The binder covers a patch of strands, loops and a short helix on a DUF2171 domain-containing protein from Acinetobacter. It is an antibody Fv, with residues labelled heavy or light and numbered sequentially along each chain. All structures and rankings here are computed, reflecting predicted interface quality with no experiment behind them.

Target sequence: MTTINVENIKSHADVIASCGTKVGEVDHLQGSDQIKLTKHGDGHHHLIPVSWVGEITDNKIVLTKDSQEVKDTWVEV

Starting design: VH: EVQLVESGAEVKKPGSSVKVSCKASGDGATEITTSWVRQAPGQGLEWMGGIIYLLDRTNYAQKFQGRVTITADESTSTAYMELSSLRSEDTAVYYCARLLLYEDEETGEVTEGIVWGQGTTVTVSS VL: QSALTQPASVSGSLGQSVTISCTGSSSDVGYSSIISWYQQHPGKAPNLMIYDTKRASGVSNRFSGSKSGNTASLTISGLQAEDEADYYCSSHGLFGALVFGGGTKLTVL

Each variant is compared with the template, the best design so far.

What happens with heavy I32L, when the isoleucine in CDR-H1 rests against target G20?

Prediction: The variant ranks worse, and its position on the target is uncertain. Glycine leaves the target's backbone exposed, so the fit may depend on where the side chain branches.

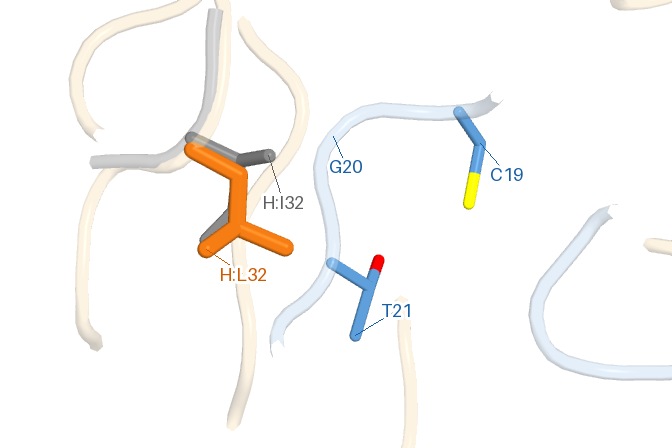
Heavy I32L near target C19, G20 and T21, with the old side chain gray, the new one orange and target residues blue. Only one of the repeated predictions is pictured each time, with dashes for its possible hydrogen bonds; the discussion ignores those that don't recur across predictions.

Heavy L101 in CDR-H3 only grazes target T21. What does heavy L101E do?

Prediction: The ranking is essentially unchanged, and the template stays. Glutamate also just brushes T21, so this side chain probably contributes little.

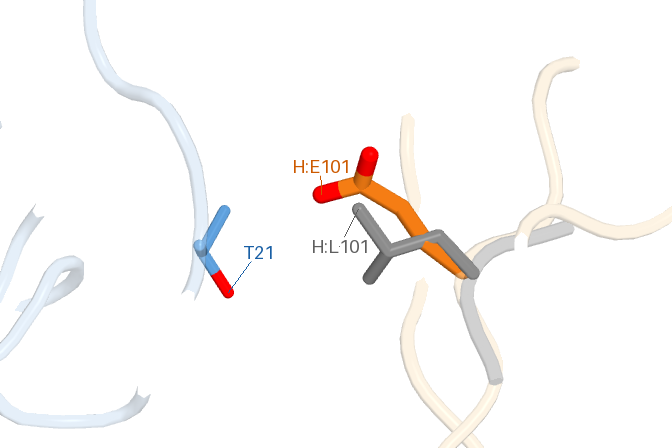
Heavy L101E beside target T21.

How does heavy L55H fare, given that this CDR-H2 leucine lies against target I16, K60 and V62?

Prediction: It is a poorer predicted binder, with no reliable placement. These strand residues, including the lysine's hydrocarbon stem, offer a greasy surface that likely suits leucine better than a polar ring.

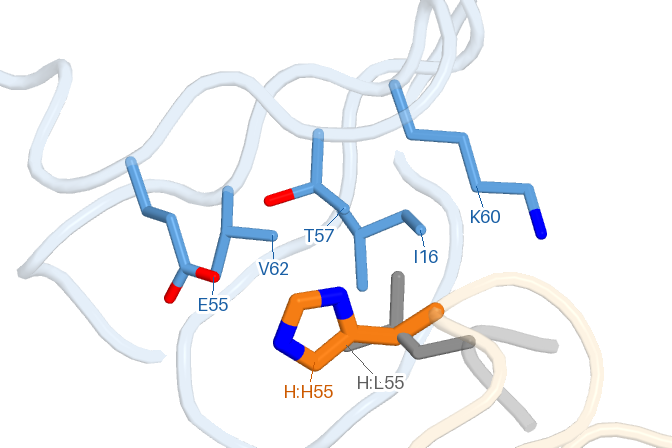
Heavy L55H among target I16, E55, T57, K60 and V62.

Light S32 in CDR-L1 touches target E69 and hydrogen-bonds to it. What follows from light S32D?

Prediction: It ranks worse, and no trustworthy binding geometry emerges. Aspartate lacks serine's hydroxyl donor and probably repels the glutamate.

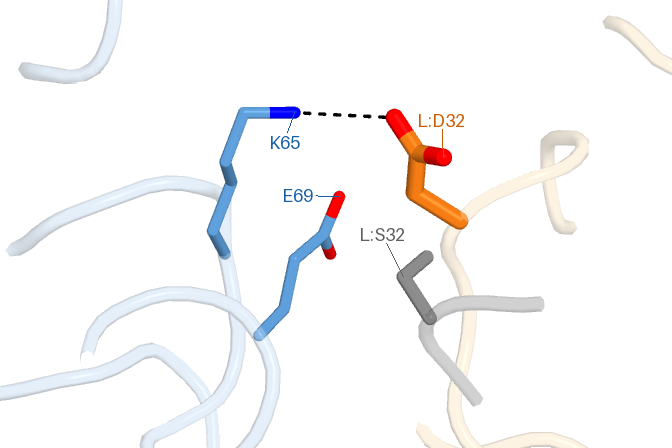
Light S32D with target K65 and E69.

What about light G93L, at a CDR-L3 glycine that scarcely reaches target S18?

Prediction: The result is a poorer predicted binder whose docking is unsettled. Contacts do not explain this, though the loop may need glycine's flexibility or small size.

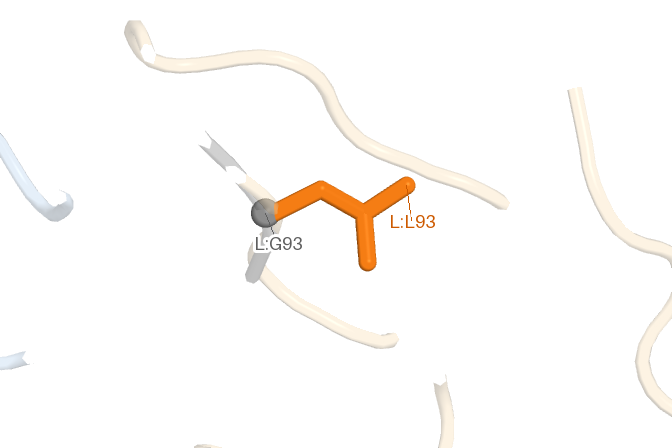
Light G93L, with no target residue close enough to be drawn.

Light F95 in CDR-L3 leans on target V62 and shares a backbone hydrogen bond with target S18. Where does light F95L rank?

Prediction: It ranks better and becomes the template. The leucine only skims target S18, E55 and V62, while light G96 takes up the backbone bond to S18. Light H92 now meets target C19 and light I34 meets target Q68, though light L94 leaves S18. Removing the ring may let the loop settle differently.

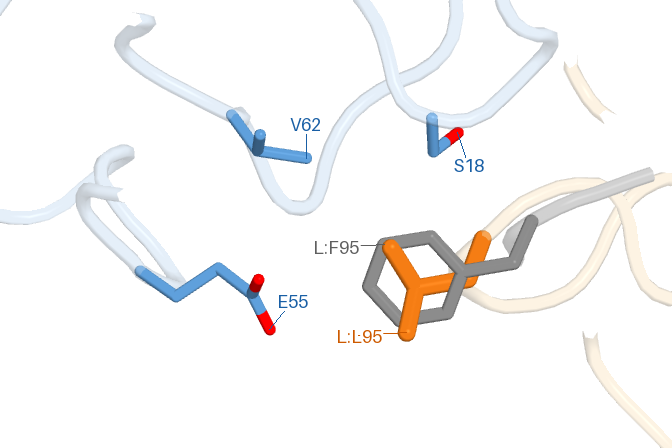
Light F95L facing target S18, E55 and V62.

Heavy I52 in CDR-H2 sits against target G20. What comes of shortening it with heavy I52V?

Prediction: The variant ranks worse and cannot be placed with confidence. Valine, one carbon smaller, may fall short of the target's backbone.

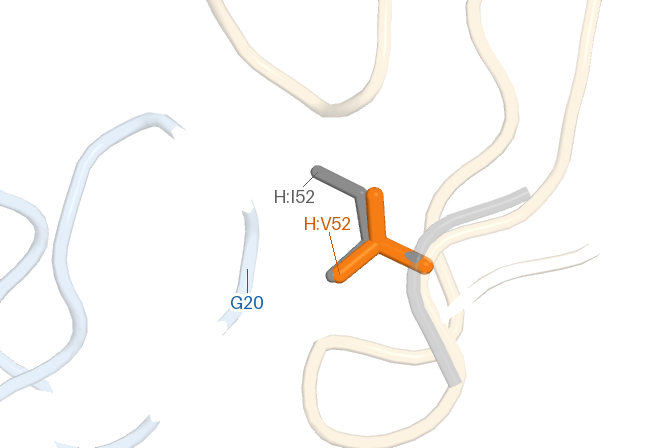
Heavy I52V next to target G20.

What does light H92F do in CDR-L3, where the histidine contacts target C19?

Prediction: This is a far better predicted binder, and the mutation is carried forward. Phenylalanine keeps the C19 contact, while light S32 gains contact with target E69 and D72, hydrogen-bonding to the latter. A nonpolar ring plausibly suits the hydrophobic cysteine better and steadies the neighbouring loop.

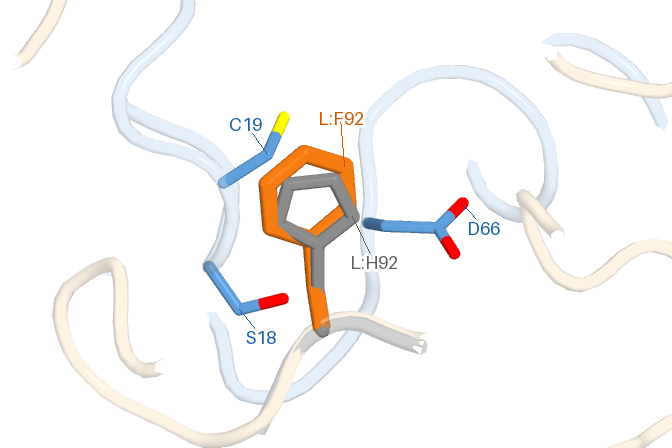
Light H92F with target S18, C19 and D66.

Light L95 makes only glancing contact with target S18, E55 and V62. How does light L95H compare?

Prediction: It ranks worse. Histidine still grazes S18 and E55 but no longer V62. Heavy E112 gains hydrogen bonds to target T21 and S67, so the contacts give no clear explanation; a ring may simply fit this loop less well.

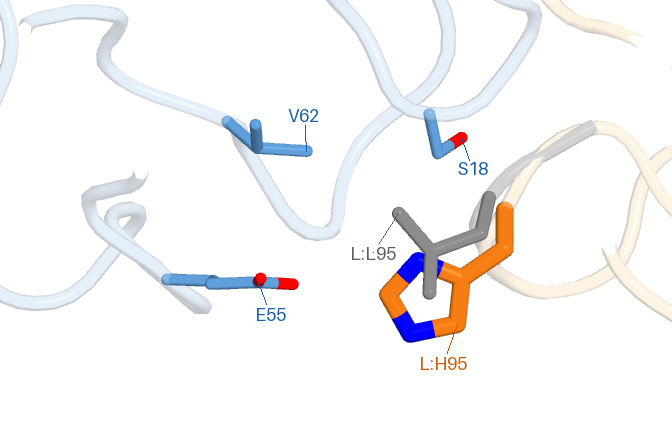
Light L95H near target S18, E55 and V62.

Light I34 in CDR-L1 presses on target D66 and Q68, with a backbone hydrogen bond to D66. What is the effect of light I34A?

Prediction: The variant ranks better and is the new template. Alanine gives up packing against D66 but keeps the bond and the Q68 contact. In CDR-H3, heavy L99 reaches target C19, and heavy E112 touches and hydrogen-bonds to target T21, while light S32 loses target D72. Less bulk may let the target sit closer to the heavy chain.

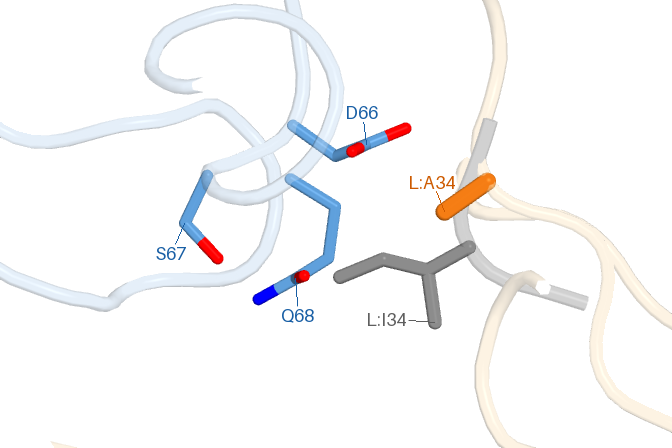
Light I34A alongside target D66, S67 and Q68.

Light D52 in CDR-L2 touches target Q68 and lies near the like charge of target D72. How does light D52T turn out?

Prediction: It is a poorer predicted binder, despite removing that charge. Threonine still meets Q68, but light A34 and light Y51 both lose it. Aspartate may help arrange these neighbours, outweighing any repulsion.

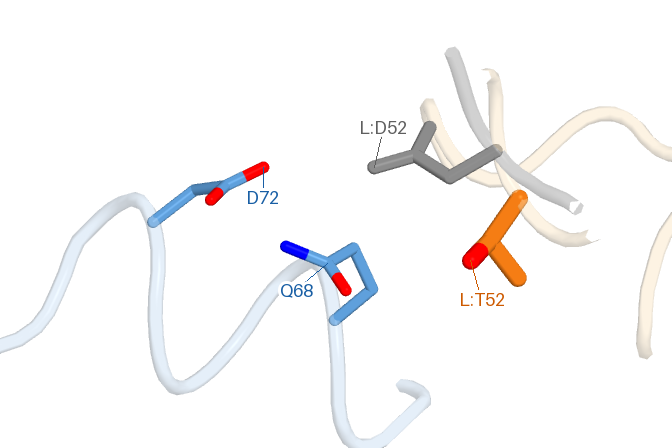
Light D52T with target Q68 and D72.

In the current template, light L95 shares a backbone hydrogen bond with target S18. What if light L95F restores the original residue?

Prediction: The reversal ranks worse. Phenylalanine lies against target E55 and V62, but this position loses its bond to S18. Leucine has now outranked both rings, suggesting that they disturb how the loop sits.

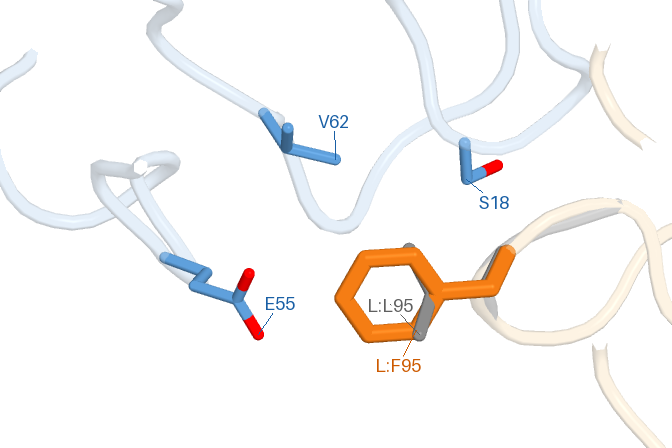
Light L95F beside target S18, E55 and V62.

Heavy T33 in CDR-H1 lightly brushes target C19. What does heavy T33N bring?

Prediction: It ranks far worse, leaving the complex poorly defined. So faint a contact does not explain the drop; threonine's branched shape may support the loop.

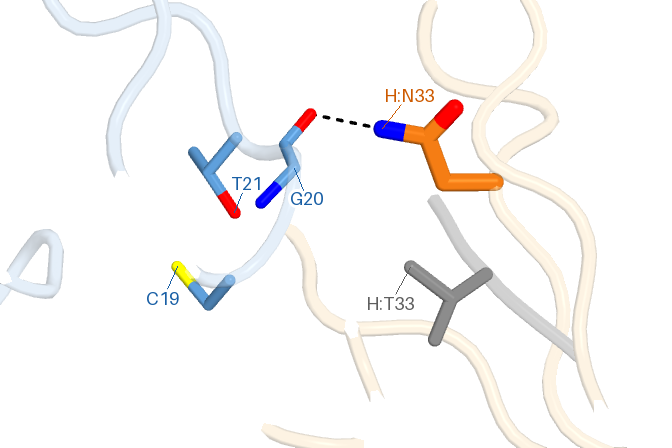
Heavy T33N near target C19, G20 and T21.

Heavy L55 still covers target I16, K60 and V62. How does heavy L55D fare?

Prediction: It is a far poorer predicted binder, with no dependable arrangement on the target. Despite the nearby lysine, burying a charge on this patch is probably costly. Like histidine, aspartate points to a need for a nonpolar side chain.

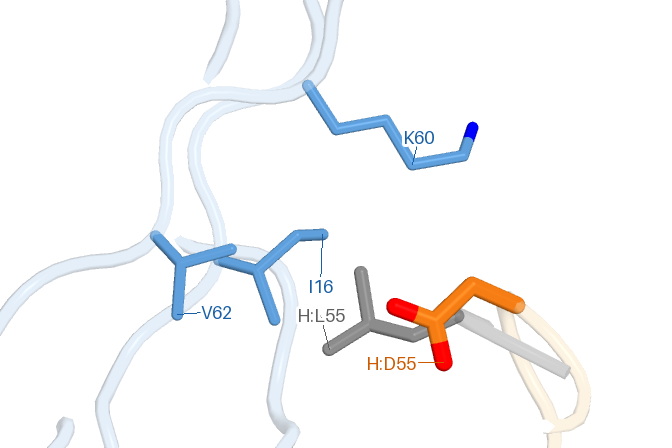
Heavy L55D, laid onto the earlier design's pose, with target I16, K60 and V62.

Light F92 now nestles against target C19 and D66. What happens on returning to histidine with light F92H?

Prediction: The variant ranks far worse. Histidine retains C19 but not D66, and packing is lost between heavy E112 and target T21, light S32 and target E69, and light Y51 and target Q68. Both directions of this swap suggest that the nonpolar ring organizes the wider interface.

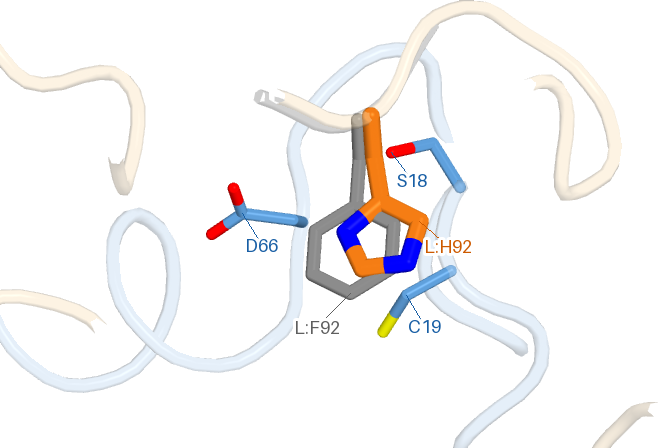
Light F92H facing target S18, C19 and D66.

The best design overall carries light I34A + light H92F + light F95L. It ranks far better than the start, and its interface is predicted with confidence.

Final design: VH: EVQLVESGAEVKKPGSSVKVSCKASGDGATEITTSWVRQAPGQGLEWMGGIIYLLDRTNYAQKFQGRVTITADESTSTAYMELSSLRSEDTAVYYCARLLLYEDEETGEVTEGIVWGQGTTVTVSS VL: QSALTQPASVSGSLGQSVTISCTGSSSDVGYSSAISWYQQHPGKAPNLMIYDTKRASGVSNRFSGSKSGNTASLTISGLQAEDEADYYCSSFGLLGALVFGGGTKLTVL

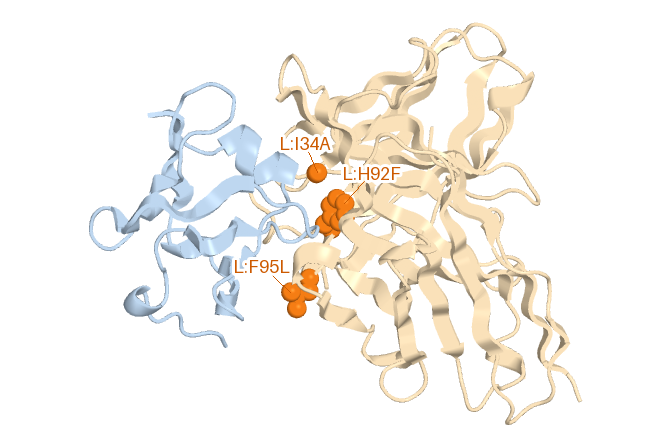
The final complex, with the target pale blue, the binder pale orange and side chains that differ from the start as orange spheres.

What does this target want from a binder? The predictions favor nonpolar cover for its S18 to T21 loop: phenylalanine at light 92 against target C19, joined by heavy L99, and isoleucines at heavy 32 and 52 over target G20. On the strands they favor leucine at heavy 55, with heavy R57 forming a salt bridge to target E55. Leucine at light 95 and a small alanine at light 34 appear to accommodate backbone hydrogen bonds to target S18 and D66, while heavy E112 bonds to target T21 and S67. Along the helix, the preferred residues are serine at light 32 and aspartate at light 52.

The predictions disfavor polar or charged residues at heavy 55, histidine at light 92, rings at light 95 and an acid facing target E69. They also favor keeping heavy T33 and light G93, although both hardly touch the target.